Designing a minibinder against a Rhodococcus anti-sigma-factor antagonist

An arginine projects from a helix of the target, an anti-sigma-factor antagonist from Rhodococcus, with other arginines and a hydrophobic patch close by. A helical minibinder of 94 residues is designed against this surface. All structures and binding outcomes here come from computation rather than experiment.

Target sequence: MTVPQRIAAQVDSVPSGWSARPIRSDIPAERAVGAEFSAQKIEPDLVWIDVRGEIDIRNAHALHAFTHRQLEESIRMVVDLGAVEFFGAAGLSVFDDLDERARALNVRWALLSGRPVERLLRVADEAIAAKACKTREAALAAVAPVT

Starting binder sequence: MSEKERRIEAIERALEKAFAVPDPATRYLMISIFLLAMDRVLGEDPEYLREDLARVARAHGAPRELVEKARHVIDEGGGFDDLLAYARRNGYIQ

The predicted pose of the binder on its target:
Amino acid sequence: MTVPQRIAAQVDSVPSGWSARPIRSDIPAERAVGAEFSAQKIEPDLVWIDVRGEIDIRNAHALHAFTHRQLEESIRMVVDLGAVEFFGAAGLSVFDDLDERARALNVRWALLSGRPVERLLRVADEAIAAKACKTREAALAAVAPVT
Amino acid sequence: MSEKERRIEAIERALEKAFAVPDPATRYLMISIFLLAMDRVLGEDPEYLREDLARVARAHGAPRELVEKARHVIDEGGGFDDLLAYARRNGYIQ
Repeated sequence: MTVPQRIAAQVDSVPSGWSARPIRSDIPAERAVGAEFSAQKIEPDLVWIDVRGEIDIRNAHALHAFTHRQLEESIRMVVDLGAVEFFGAAGLSVFDDLDERARALNVRWALLSGRPVERLLRVADEAIAAKACKTREAALAAVAPVT
Repeated sequence: MSEKERRIEAIERALEKAFAVPDPATRYLMISIFLLAMDRVLGEDPEYLREDLARVARAHGAPRELVEKARHVIDEGGGFDDLLAYARRNGYIQ
């Protein structure tokens, strides 16, 4: 038996019983020298990007490419840098390019920063510093759907 | 103006110069080194900063003497003028 399902708006008033199941799409992890990137759609229009390891001159281009591919596929995005062990200055251009492209596509995005990234935020553009969140809750709020 | 404030201003001026470096590899190397020096002045743990310096050096293939000058700044909490003079003399910044 086939039943059409609409996850987001149509079920936002479902009063009880089964909530609409979140549709989750796991994007395979991508490895670069010293780092690993993965993405997960935690809502149909929201992608959560996990970054692990070290970001530096060796792999900043790979982070750029990975995040831009995900940006083309969703209208809300969080770049989670909370598990990053080191974030070098080469990553600054990734933020700038990402923000420029996100504005062009009307994508709401935020970054979840950890201690290694906070050093860089001191010298980042003010617009980028404004995207930085310290908690998952704050990041989710920053990219919440427009109502 | 306090000695700490004077050191912060010197590093801020050096960061401005580092951002102006045309070669991206050199630019990011010098920004990273000067930010580690700033963190030291702001009270960050030297052990943490030594680990990050090692990561910067490995990622950039940084010359040994530059790394040694930076390590000295982290270890002693001073000597930024020597690091800056070395960087200017060797063409890392203007």

That arginine is target Arg119, which forms salt bridges with binder Asp39 and Asp52. The binder's second and third helices supply most of the interface. Each mutant is compared with the parent, the best design so far.

1. The first mutant combines Leu35Ile and Leu49Phe. Binder Leu35, in helix 2, rests against target Arg119, Leu120 and Val123, while Leu49, in helix 3, grazes Arg119. Binding probably deteriorates sharply. Both new side chains keep the old partners, so the contacts do not explain the loss.

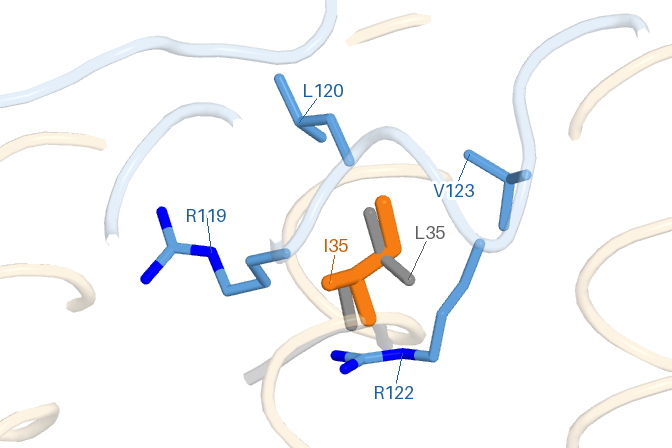
Leu35Ile beside target Arg119, Leu120, Arg122 and Val123, with the old side chain gray, the new one orange and target residues blue. Throughout, dashed lines are the polar contacts of just the one model drawn; the discussion ignores those that don't recur across predictions.

2. Tyr28Leu and Val56Trp alter binder residues that cover target Ile57, Ala89 and Ala90 (Tyr28) and Phe86 (Val56). Placed in the parent, they shift predicted binding very unfavorably. No reliable complex emerges. Leucine may cover too little surface, or tryptophan may crowd Phe86.

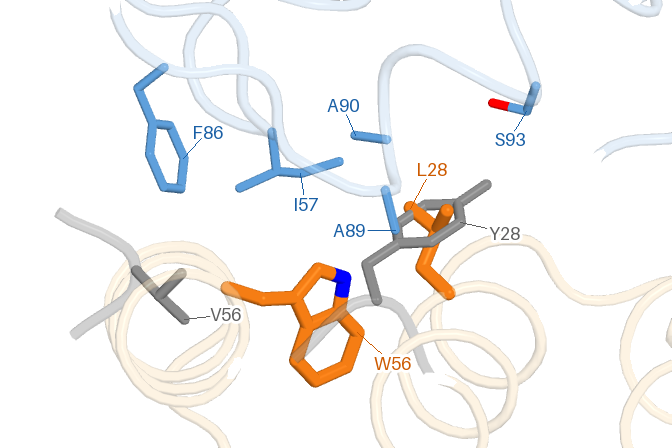
Tyr28Leu and Val56Trp with target Ile57, Phe86, Ala89, Ala90 and Ser93.

3. Next come Leu36Asp and Arg58Asp. Binder Leu36 brushes target Arg119, and binder Arg58 pairs with target Glu54 while lying near the target's own Arg58. The mutant is probably far looser than the parent. Its position on the target is uncertain. Aspartate at 58 would turn attraction to Glu54 into repulsion, though the charge added at 36 may also contribute.

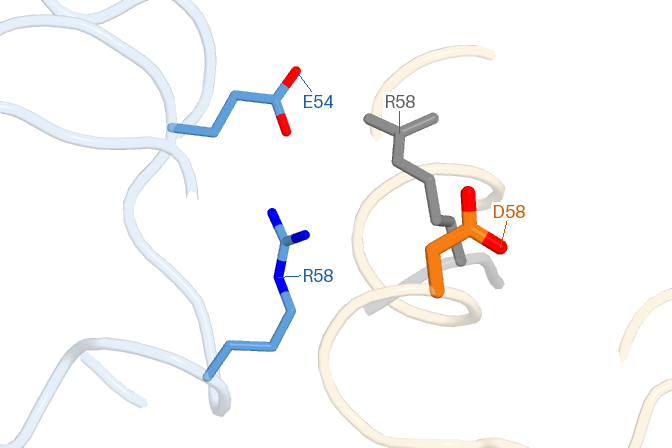
Arg58Asp, laid onto the parent's pose, with target Glu54 and Arg58.

4. Tyr28Arg and Leu35Gln revisit the binder tyrosine over target Ile57, Ala89 and Ala90 and the leucine against Arg119, Leu120 and Val123. The modelled interaction loses much of its strength, and no dependable binding mode is found. Both mutations bring polar groups to largely nonpolar surfaces, where shedding water is likely to be costly.

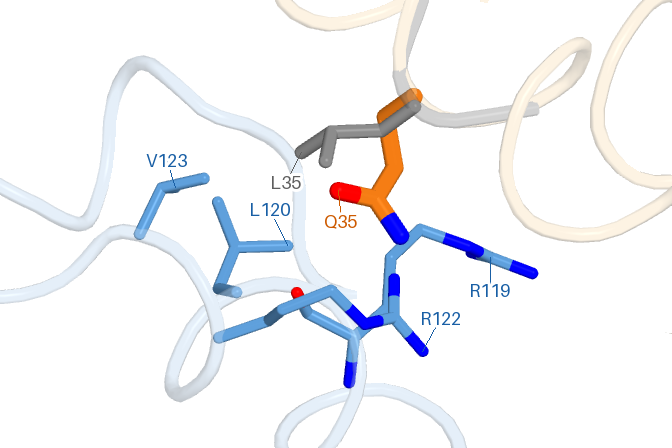
Leu35Gln, laid onto the parent's pose, with target Arg119, Leu120, Arg122 and Val123.

5. Ala59Val enlarges a residue in binder helix 3 that sits against target Asp56. Next to the parent, this mutant is predicted to bind worse. Valine reaches target Ile57 and Arg58 as well as Asp56, so more contact need not help. Its branched side chain may fit poorly against this loop, and it favors a helix less than alanine does.

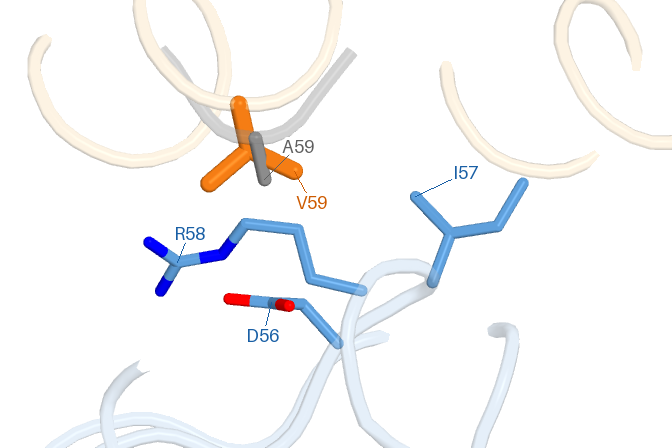
Ala59Val with target Asp56, Ile57 and Arg58.

6. Ala59Asp places a charge at the same position, facing target Asp56. Computed binding strength seems far lower than the parent's. The aspartate touches target Asp56 and Ile57, and binder His60 loses its contact with Ile57. Repulsion between the neighboring carboxylates probably adds to the cost of a larger side chain.

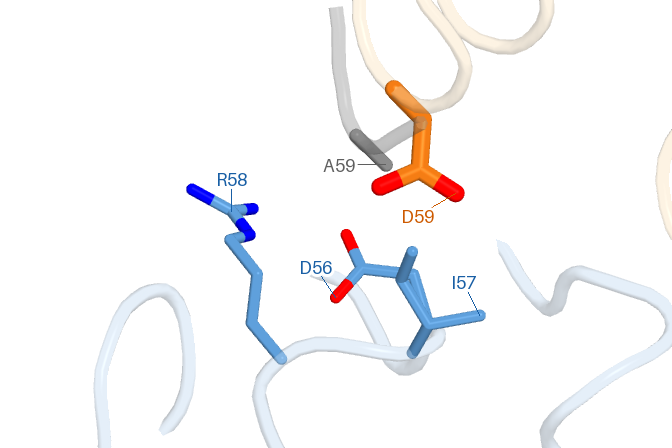
Ala59Asp with target Asp56, Ile57 and Arg58.

7. Leu42Lys is paired with Arg55Ala. Binder Leu42 leans on target Arg122, while Arg55 lies against Phe86 and forms a salt bridge with Glu54. Binding probably deteriorates greatly, and the complex cannot be modelled with confidence. Alanine can replace neither role of the arginine, and lysine brings positive charge toward Arg122, so either could be responsible.

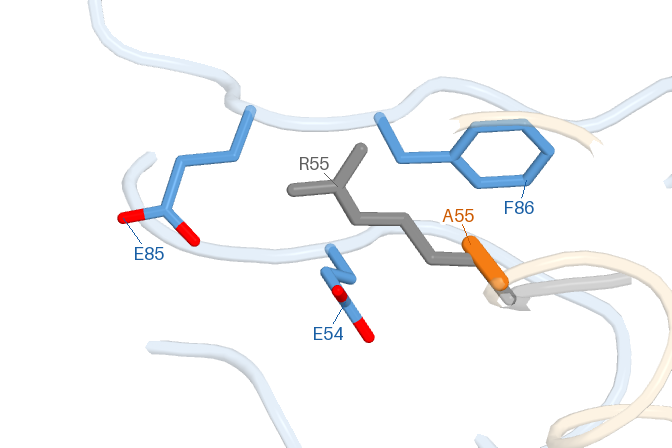
Arg55Ala with target Glu54, Glu85 and Phe86.

8. Leu15Phe and Ala59Gln change a residue in binder helix 1 that just reaches target Val123 and the alanine beside target Asp56. Together they shift predicted binding strongly for the worse. No clear docking arrangement remains. Both add bulk, which suggests crowding at one site or both.

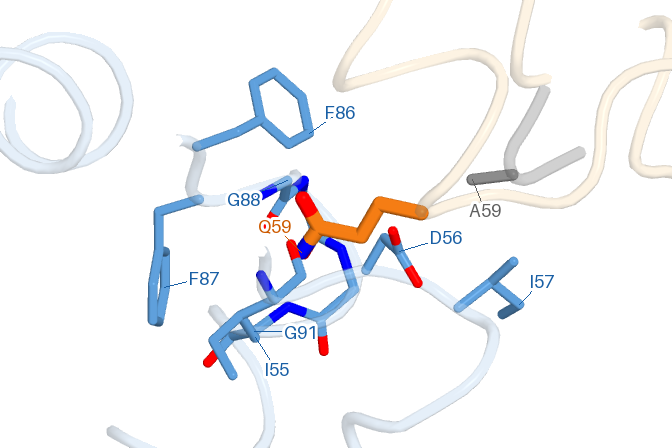
Ala59Gln, laid onto the parent's pose, with the target segments Ile55 to Ile57 and Phe86 to Gly91.

9. Asp23Glu and Gly61Glu lie in binder loops, where neither original residue makes a lasting contact with the target. This mutant is probably tighter than the parent. Neither glutamate engages the target steadily, so contacts offer no explanation. Altered loop conformation or added negative charge toward an arginine-rich site might contribute. Both mutations are carried forward in the new parent.

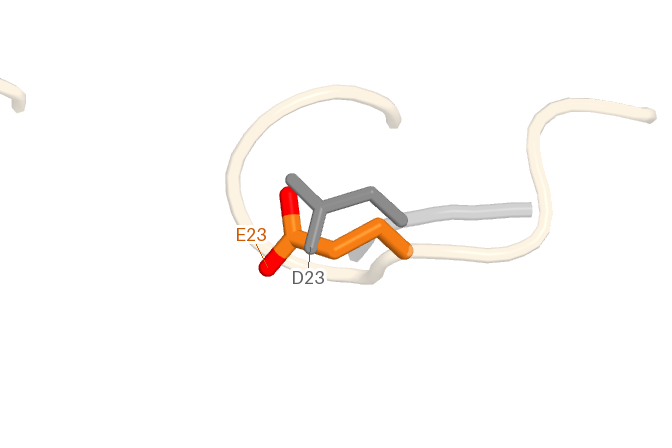
Asp23Glu, with no target residue close enough to be drawn.

10. Tyr48Lys and Ala59Gly affect binder helix 3, where the tyrosine lies against target Arg115 and the alanine against Asp56. The predicted interaction is greatly weakened. Lys48 now sits near the like charge of Arg115, and Gly59 only skims target Asp56, Ile57 and Arg58. Repulsion, lost packing and a more flexible helix are all plausible causes.

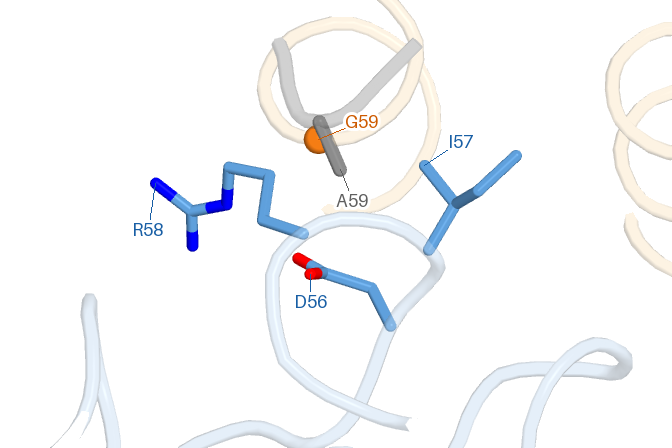
Ala59Gly with target Asp56, Ile57 and Arg58.

11. Ser32Lys replaces a serine in binder helix 2 that hydrogen bonds to the backbone of target Ala89. The mutant is expected to bind far worse than the parent, and it has no reliable placement. Ala89 begins a target helix, where exposed backbone amides generally favor hydrogen bond acceptors. A long, positive side chain probably suits neither that chemistry nor the space.

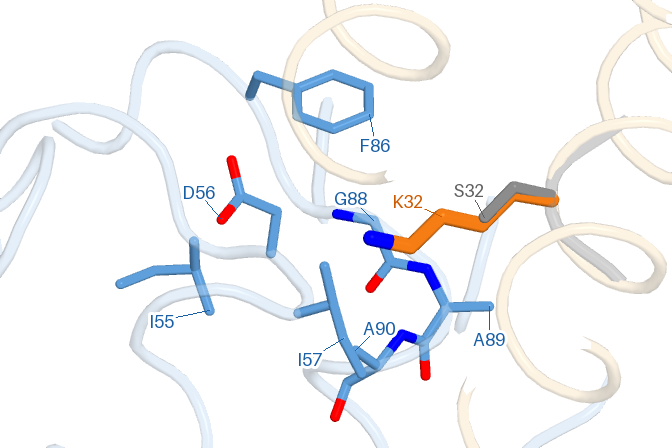
Ser32Lys, laid onto the parent's pose, with target Ile55 to Ile57, Phe86 and Gly88 to Ala90.

12. Leu36Trp and Glu44Tyr introduce aromatic rings. In the parent, Leu36 rests on target Arg119, and the loop residue Glu44 forms a salt bridge with target Arg115. Predicted binding strength seems far lower, with no trustworthy model of the complex. Tyrosine cannot preserve the charge pair, and tryptophan may crowd Arg119.

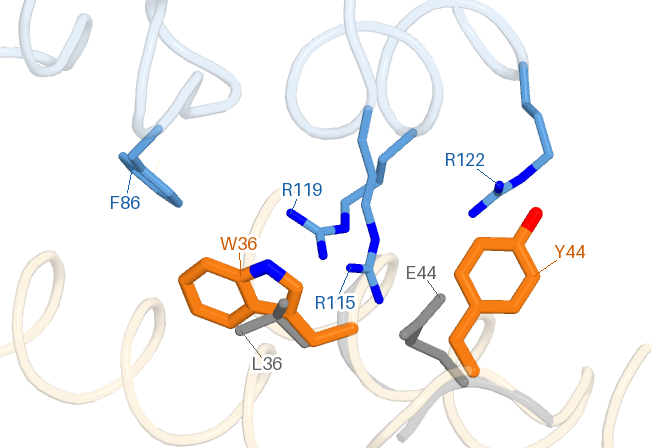
Glu44Tyr and Leu36Trp, laid onto the parent's pose, with target Phe86, Arg115, Arg119 and Arg122.

13. Phe19Met removes a ring in binder helix 1 that contacts target Leu92 and Val123. Binding probably deteriorates. Methionine keeps only Val123. Binder Leu15 and Met38 gain contacts with target Val123 and Arg122, respectively, but Leu36 leaves Arg119 and Asp39 loses its salt bridge to Arg122. The rigid ring may therefore help hold neighboring contacts in register.

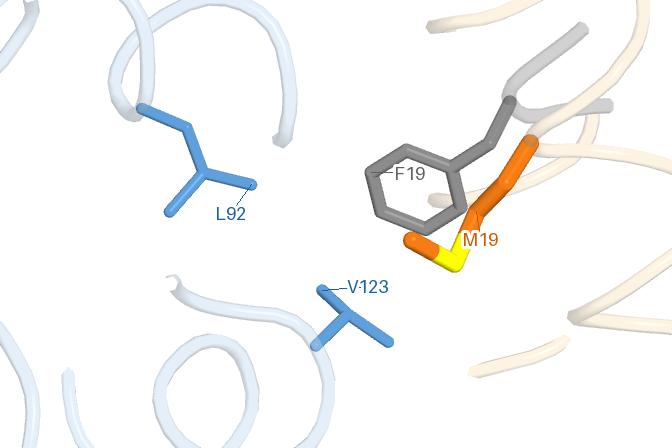
Phe19Met with target Leu92 and Val123.

14. Ile31Leu and Leu42Arg alter binder helix 2, where Ile31 touches target Ala89 and Leu42 meets Arg122. Placed in the parent, they shift computed binding unfavorably. Leu31 still touches Ala89, while Arg42 lies against the similarly charged Arg122. Binder Leu35 also loses target Leu120, and Leu36 loses Arg119. Repulsion could be responsible, although an effect of Leu31 cannot be excluded.

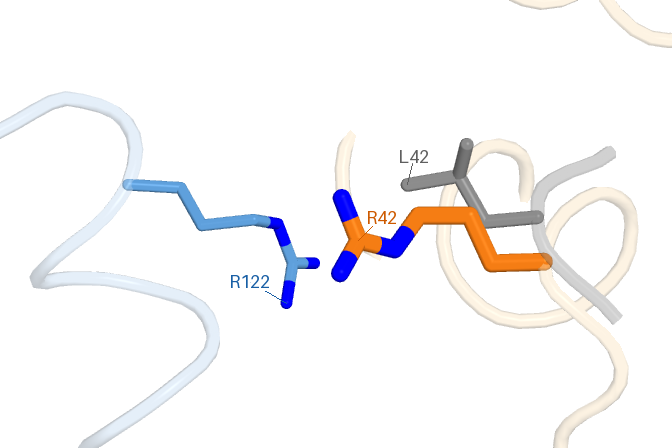
Leu42Arg with target Arg122.

15. Leu15Phe now appears alone, at the binder position that lightly contacts target Val123. The mutant is probably much looser than the parent. Phenylalanine makes fuller contact with Val123, which does not account for the loss. The ring may disturb packing among the binder's own helices, and it could also have contributed to the result for mutant 8.

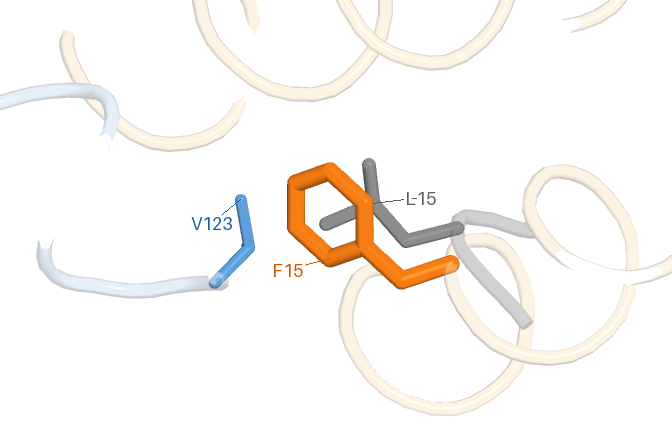
Leu15Phe with target Val123.

16. Ser32Asp returns to the binder serine that hydrogen bonds to the backbone of target Ala89. The predicted interaction gains greatly in strength. Aspartate keeps that bond and fits against target Gly88 and Ala89, while binder Ala59 gains contact with target Arg58. A short carboxylate probably caps the start of the target helix, accepting a hydrogen bond and complementing the partial positive charge there, as lysine could not. This mutant becomes the parent.

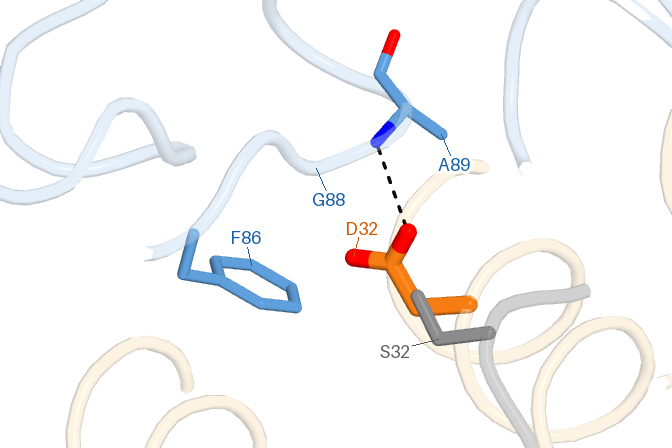
Ser32Asp with target Phe86, Gly88 and Ala89.

17. Arg27Ser and Asp32Leu both fall in binder helix 2. Arg27 has no persistent target partner, whereas Asp32 contacts target Gly88 and hydrogen bonds to Ala89. Next to the parent, the mutant is predicted to bind far worse, and it finds no convincing position on the target. A leucine side chain cannot accept the backbone hydrogen bond, which is a likely cause, though Arg27Ser is not tested separately.

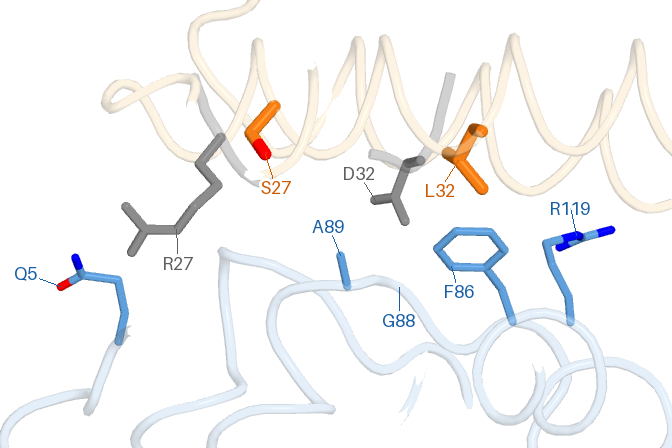
Asp32Leu and Arg27Ser, laid onto the parent's pose, with target Gln5, Phe86, Gly88, Ala89 and Arg119.

The best design overall is mutant 16, which carries Asp23Glu, Ser32Asp and Gly61Glu. Its interface is modelled with confidence, and it is predicted to bind far better than the starting design.

Final binder sequence: MSEKERRIEAIERALEKAFAVPEPATRYLMIDIFLLAMDRVLGEDPEYLREDLARVARAHEAPRELVEKARHVIDEGGGFDDLLAYARRNGYIQ

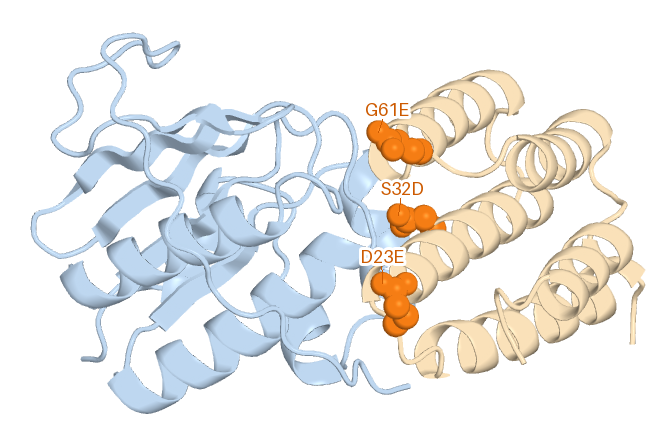
The final complex, with the target pale blue, the binder pale orange and the side chains that differ from the start as orange spheres.

The predictions favor a short, negative hydrogen bond acceptor at binder position 32, facing target Gly88 and Ala89. Around it they favor retaining the nonpolar contacts: Tyr28 and Ile31 on target Ala89, Phe19 and Leu35 on Val123, Val56 on Phe86, and a small alanine at 59 against Asp56. Charged target residues are met by opposite charges, with binder Asp39 and Asp52 at Arg119, Asp39 at Arg122, Glu44 at Arg115, and Arg55 and Arg58 at Glu54. Binder Leu36 and Tyr48 add packing against the target's arginines. The loop glutamates at 23 and 61 are favored as a pair, for reasons that remain unclear.

The predictions disfavor lysine at binder position 32, added bulk at 15 or 59, methionine at 19 and negative charge facing target Asp56. Positive charge near target Arg115 or Arg122 also looks best avoided, although that evidence, like the evidence for many of the retained residues, comes only from double mutants.